# Side-chain swaps in a minibinder against a bacterial anti-sigma factor antagonist

Target, a bacterial anti-sigma factor antagonist: MNLTIEPRESHVLARIEDTRLDALSAPDFKARMAGALTGSAPKVVLDLSPVSFIDSAGLASILSLVKGLPEGGDLRIAGARDAVRAVFRLTRLDKVLALHDTVEDAVAAVEAR

Starting binder, 66 residues: PNENEEERRRMRRELRIIQDLFEEVIYRILFGDRDGDEDDEDEDERMFMRLMEIMDRLREQLEENQ

In silico complex, binder last:
Amino acid sequence: MNLTIEPRESHVLARIEDTRLDALSAPDFKARMAGALTGSAPKVVLDLSPVSFIDSAGLASILSLVKGLPEGGDLRIAGARDAVRAVFRLTRLDKVLALHDTVEDAVAAVEAR
Amino acid sequence: PNENEEERRRMRRELRIIQDLFEEVIYRILFGDRDGDEDDEDEDERMFMRLMEIMDRLREQLEENQ
């Protein structure tokens, strides 16, 4: 899958460059994120703006990522739109994860503490 | 009462029950005590996937009965 991971001063910016996070792509996403985030208390901004479809395997991979965060870590969702945003609401995952309209909003929230 | 309306009401009740189960399973996955027992983690993930499937079917049925 196409995934861009950019470490920054205050956070790690990850962008899913594919339109689908599904059973085919989720294992690779999970493995690459786990490798990038191990060993620190990262503040993660996950940009889902290119993603137009997510299934149960995709959601499970995001949950696994949050579960694997070290103490003090944080994961925020940016850019989830339309069907993807609806899936977060229907599963109540939006009560556990902060959803932001844009990467800019998510980064501002990380930097404001 | 309208049979379609009663059926929709029943399906909406079931969907809300499934959503409540989602919250419980998500909380267990994220905050449950799982040190040293990987079998419980696999069961929680399978339950999450089953709940997602049931929710998708209920949503689809509600849309068809509109």

The site was largely helical. It combined hydrophobic target residues, including L59, L63, V66, L90, L93 and V96, with polar S56 and T91 and positively charged K67, R92 and K95. The binder met it with two helices and the loop between them.

All structures and changes in binding were computed, and none was checked by experiment. Each round was compared with the baseline, the best design up to that point.

## The binder loop and target K67

Round 1 tested R34E. In the binder's loop, R34 rested against target K67 and hydrogen-bonded to its backbone, although this brought like charges together. Introducing R34E was predicted to leave binding about intact, and the baseline was kept. Glutamate might have turned repulsion into attraction, but the variant could not be placed reliably on the target, so there was no evidence of a new salt bridge.

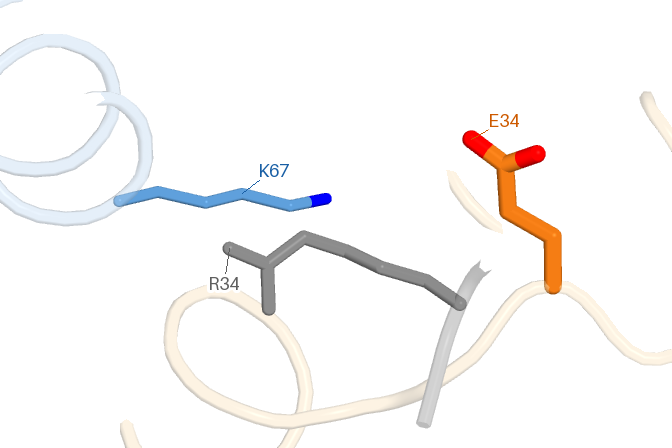
R34E beside target K67, with the old side chain in gray, the new one in orange and the target in blue. In every panel, a dashed line is a polar contact in that particular model; the text goes by what most predictions agree on, which may be fewer bonds.

Round 2 tested R34I, an uncharged, branched replacement for the arginine beside target K67. The predicted effect on binding was neutral, and R34 stayed. The binding pose was again uncertain. With that reservation, the two rounds suggested that removing the positive charge here offered little by itself.

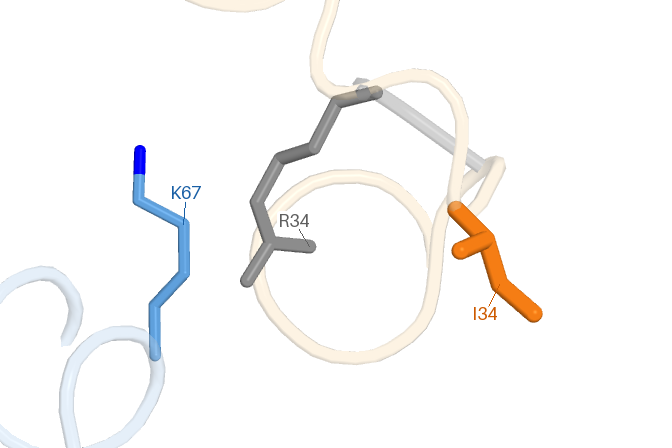
R34I near target K67, with the variant laid onto the baseline pose.

## The helices against target L90, T91 and L63

Round 3 combined F22N/M55L. F22 in binder helix 1 lay against target T91, while M55 in helix 2 touched L90 and T91. When introduced together, the swaps greatly improved predicted binding, and the variant became the baseline.

N22 formed a hydrogen bond to the backbone of target T91, and L55 preserved the methionine's contacts. Elsewhere, binder Y27, I29 and M49 gained packing against target V96, K67 and A60, respectively. Asparagine may have satisfied a backbone group that phenylalanine could only cover, while leucine offered a hydrophobic surface with less flexibility than methionine. Neither swap was tested alone, so the gain belonged to the pair.

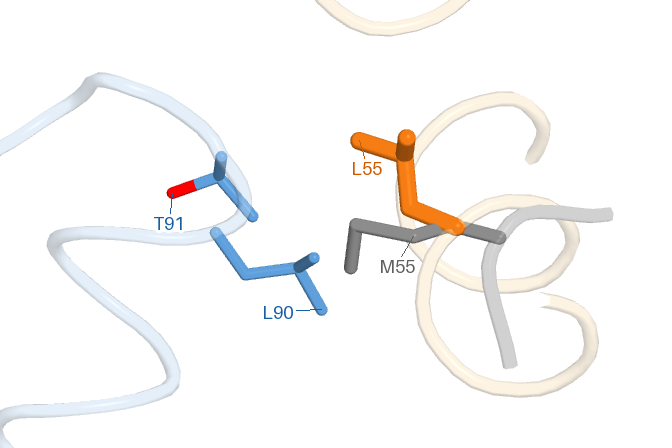
M55L against target L90 and T91.

Round 4 tested L30Q/E45L. L30 in binder helix 1 nestled among target L63, V66, K67 and V96, and E45 in helix 2 touched A60. As a variant of the baseline, L30Q/E45L was a weaker binder in the predictions and was dropped.

Q30 only grazed target V66 and V96, while L45 lay against L63. Binder Q19 gained a hydrogen bond to target R92, but Y27 lost its contact with V96. A polar amide probably suited the hydrophobic patch less well than leucine had, although a cost from E45L could not be excluded.

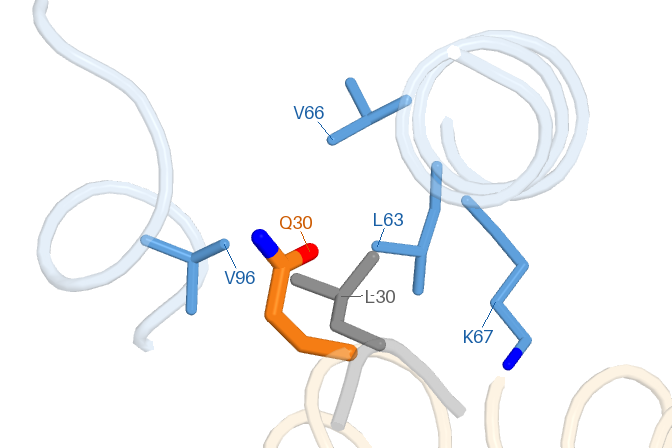
L30Q among target L63, V66, K67 and V96.

Round 5 tested D56L in binder helix 2, where the aspartate made only glancing contact with target L90. With D56L introduced, predicted affinity held steady, and the baseline stood. The new leucine did pack against L90. Binder L55 and R59 already touched that residue, so further coverage may have had little to add.

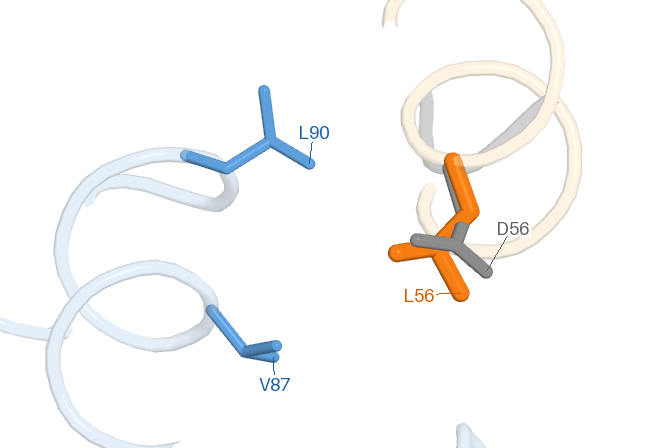
D56L near target V87 and L90.

Round 6 combined D20K/R59E, reversing a charge on each binder helix. D20 formed a salt bridge with target R92, and R59 leaned on L90. Introducing the pair was predicted to lower binding, and it was not carried forward.

K20 found no stable partner, whereas E59 still touched target L90. Binder M52 gained contact with V87, and the salt bridge from binder E23 to target K95 disappeared. Placing a positive charge near R92 was a plausible cause of the decline, but its effect could not be separated from that of R59E.

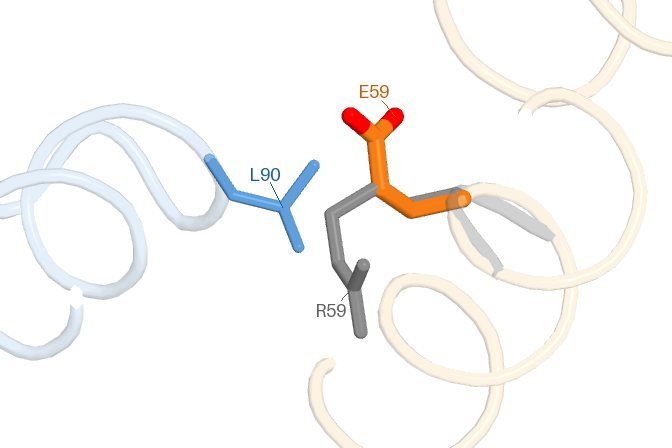
R59E beside target L90.

## The L63 face and nearby binder positions

Round 7 tested F48L/E53L in binder helix 2. F48 spanned target L59, A60 and L63, while E53 touched and hydrogen-bonded to S56. The predicted effect on binding was a large reduction, and the baseline was retained.

L48 reached only A60, and L53 had no lasting contact with the target. Also lost were the E23 bridge to target K95 and the packing of binder I29 on K67 and M49 on A57. Leucine appeared too small to replace the aromatic ring at position 48, and it could not supply the hydrogen bond at 53. Either deficit may have contributed.

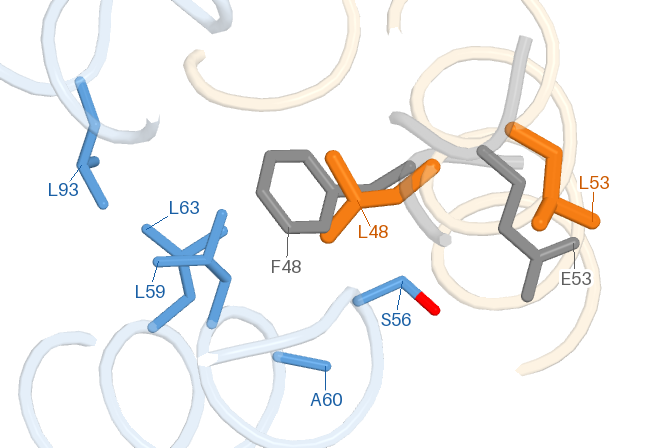
F48L/E53L facing target S56, L59, A60, L63 and L93.

Round 8 tested I29V in binder helix 1, where isoleucine lay against target L63 and K67. When introduced into the baseline, I29V had no clear effect on predicted binding and was not adopted. Valine kept those contacts, although binder I26 lost touch with target L63 and E23 lost its bridge to K95. A slightly shorter hydrophobic side chain seemed sufficient here.

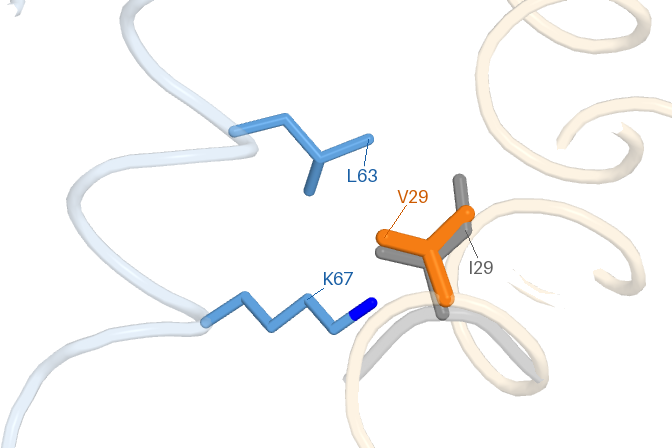
I29V against target L63 and K67.

Round 9 tested D42A in binder helix 2, at a position with no consistent target contact. As a variant of the baseline, D42A was predicted to be an equally effective binder, and D42 was kept. Alanine likewise stayed clear of the target, which probably explained the tolerance. The bridge from binder E23 to target K95 vanished again, suggesting that it was easily broken and contributed little.

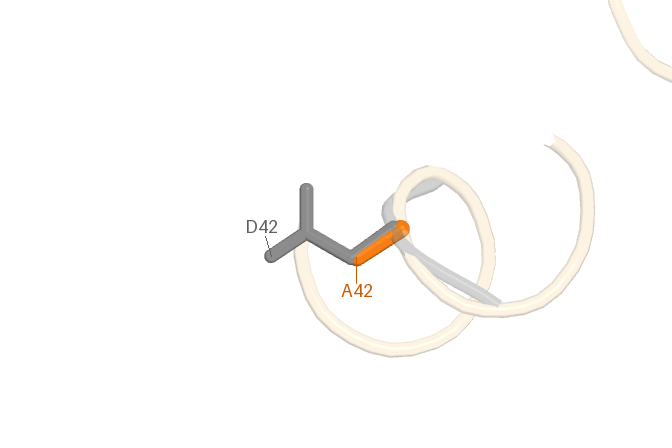
D42A, with no target residue close enough to be drawn.

Round 10 tested F48P, replacing the binder ring that covered target L59, A60 and L63. With F48P introduced, predicted affinity fell sharply, and the swap was rejected. No dependable pose emerged. Proline removed the broad aromatic surface and, lacking a backbone NH, may also have distorted helix 2. The result agreed with round 7 in favoring phenylalanine, though it did not distinguish lost packing from a disturbed helix.

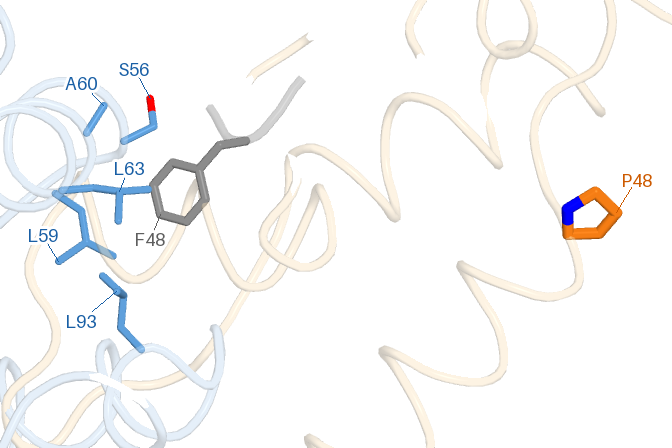
F48P laid onto the baseline pose, near target S56, L59, A60, L63 and L93.

## Contacts around target L90, R92 and V96

Round 11 combined Q19W/L55I. Q19 in binder helix 1 hydrogen-bonded to the backbone of target L90 and rested on R92, while L55 in helix 2 touched L90 and T91. Introducing these swaps was predicted to lower binding substantially, so the baseline stayed.

The complex was too uncertain for contacts to be assigned. Tryptophan may have been too bulky to reproduce the glutamine's hydrogen bond, and isoleucine, which branches closer to the backbone, may have fitted differently from leucine. Their separate effects were unresolved.

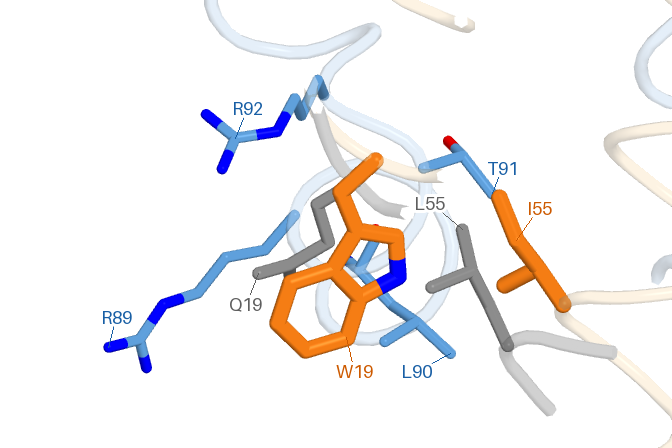
Q19W/L55I near target R89, L90, T91 and R92.

Round 12 tested M52S/L55D in binder helix 2. M52 contacted target D55, S56, L59 and T91, and binder L55 lay against L90 and T91. Judged against the baseline, the predicted effect was a large reduction in binding, and the pair was discarded.

The variant had no well-defined position on the target. Both swaps exchanged hydrophobic side chains for smaller, polar ones, which probably stripped away packing. Aspartate would also have been costly to bury against target L90.

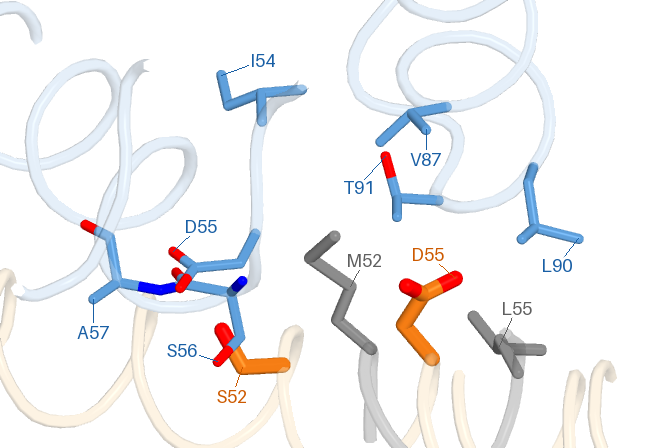
M52S/L55D laid onto the baseline pose, near target I54, D55, S56, A57, V87, L90 and T91.

Round 13 combined E23M/L30N in binder helix 1. E23 rested on target R92 and formed salt bridges with R92 and K95, while L30 occupied the patch of L63, V66, K67 and V96. When introduced, the pair severely impaired predicted binding and was not kept.

No trustworthy pose was obtained. Methionine could not form salt bridges, and asparagine was poorly suited to a hydrophobic patch. Together with round 4, this suggested a preference for a nonpolar residue at position 30, although both rounds included a second swap.

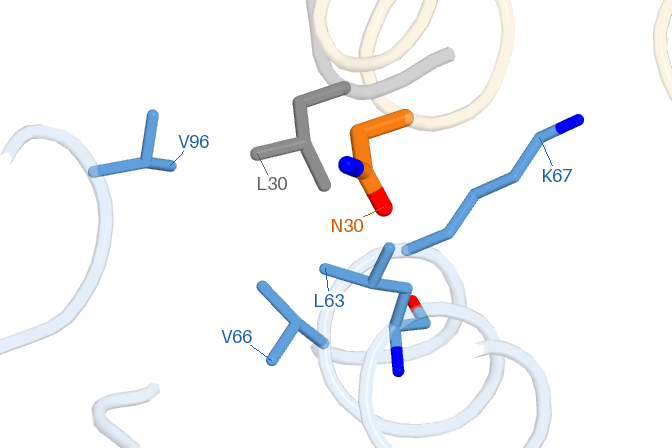
L30N among target L63, V66, K67 and V96.

## Binder helix 2 and target S56

Round 14 tested M52V, at the binder methionine that touched target D55, S56, L59 and T91. As a variant of the baseline, M52V was predicted to be a stronger binder, and it became the new baseline.

Valine retained S56, L59 and T91 but no longer reached target D55, and the bridge from binder E23 to K95 was absent. These contacts did not explain the gain. A compact side chain may have fitted with less strain or less loss of mobility, while keeping the hydrophobic character that serine lacked in round 12.

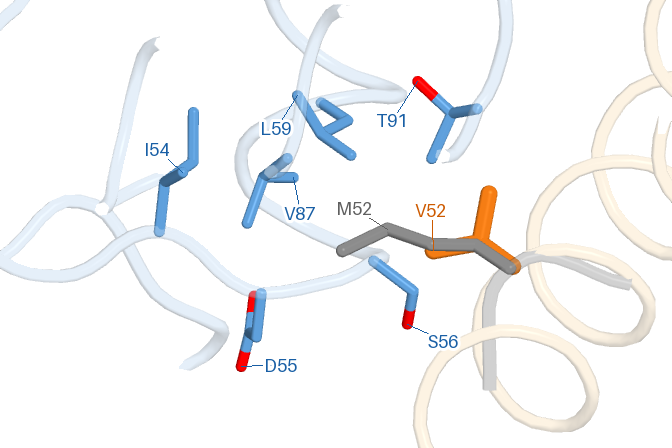
M52V near target I54, D55, S56, L59, V87 and T91.

Round 15 combined M49K/E53N in binder helix 2. M49 lay across target S56, A57 and A60, and E53 touched and hydrogen-bonded to S56. With both swaps introduced, predicted affinity held steady, and the baseline was unchanged. K49 still touched S56 and A60, though not A57, and N53 preserved the hydrogen bond. Lysine's long hydrocarbon stem probably stood in for methionine, and S56 apparently accepted an uncharged partner.

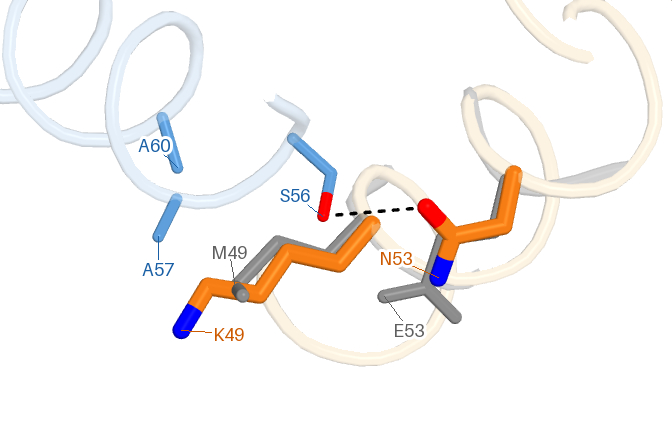
M49K/E53N facing target S56, A57 and A60.

Round 16 tested D20S/E53D. D20 in binder helix 1 paired with target R92, and E53 in helix 2 hydrogen-bonded to S56. Introducing the pair was predicted to leave binding essentially intact, and it was not adopted.

S20 made no persistent contact, while the shorter D53 still hydrogen-bonded to S56. The salt bridge from position 20 therefore seemed dispensable. Its loss alone was unlikely to explain round 6, where the added lysine charge or R59E may have mattered more.

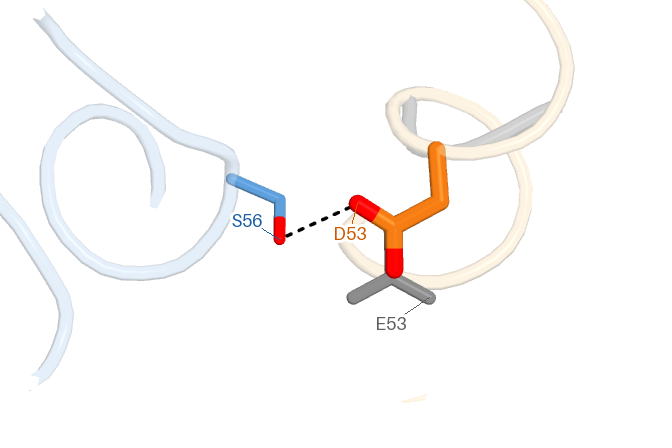
E53D beside target S56.

## The resulting interface

The best design carried F22N/M52V/M55L, from rounds 3 and 14. It was predicted to bind far better than the starting binder, and its interface was modelled with confidence.

Final binder: PNENEEERRRMRRELRIIQDLNEEVIYRILFGDRDGDEDDEDEDERMFMRLVEILDRLREQLEENQ

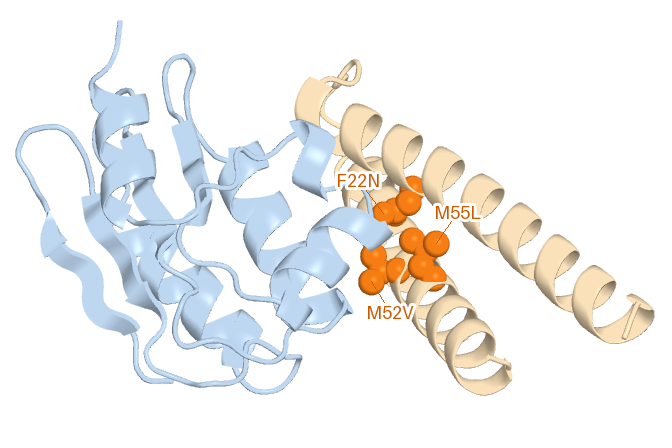
The whole final complex, with the target in pale blue, the binder in pale orange and side chains that differ from the start as orange spheres.

The predictions favored hydrophobic coverage of the target surface from L59 and L63 to V96, with an aromatic ring at binder position 48 and leucine at 30. Binder I26 and Y27 added to this packing but were not varied, and position 29 accepted isoleucine or valine. Near target T91, the preferred arrangement was a compact valine at binder position 52, with leucine at 55 and asparagine at 22 supported as a pair.

Polar contacts surrounded this core in the models. Binder Q19 and N22 hydrogen-bonded to the backbone of target L90 and T91, while E23 and the untested E41 paired with R92 and K67. Position 53 could hydrogen-bond to target S56 through glutamate, aspartate or asparagine. Binder positions 42, 49 and 56 tolerated the swaps tried, and 20 tolerated serine.

The clearest thing to avoid was proline at binder position 48. On evidence from paired swaps, the predictions also disfavored a smaller side chain at 48, polar residues at 30, 52 or 55, tryptophan at 19 alongside isoleucine at 55, and a positive charge or the loss of E23 opposite target R92.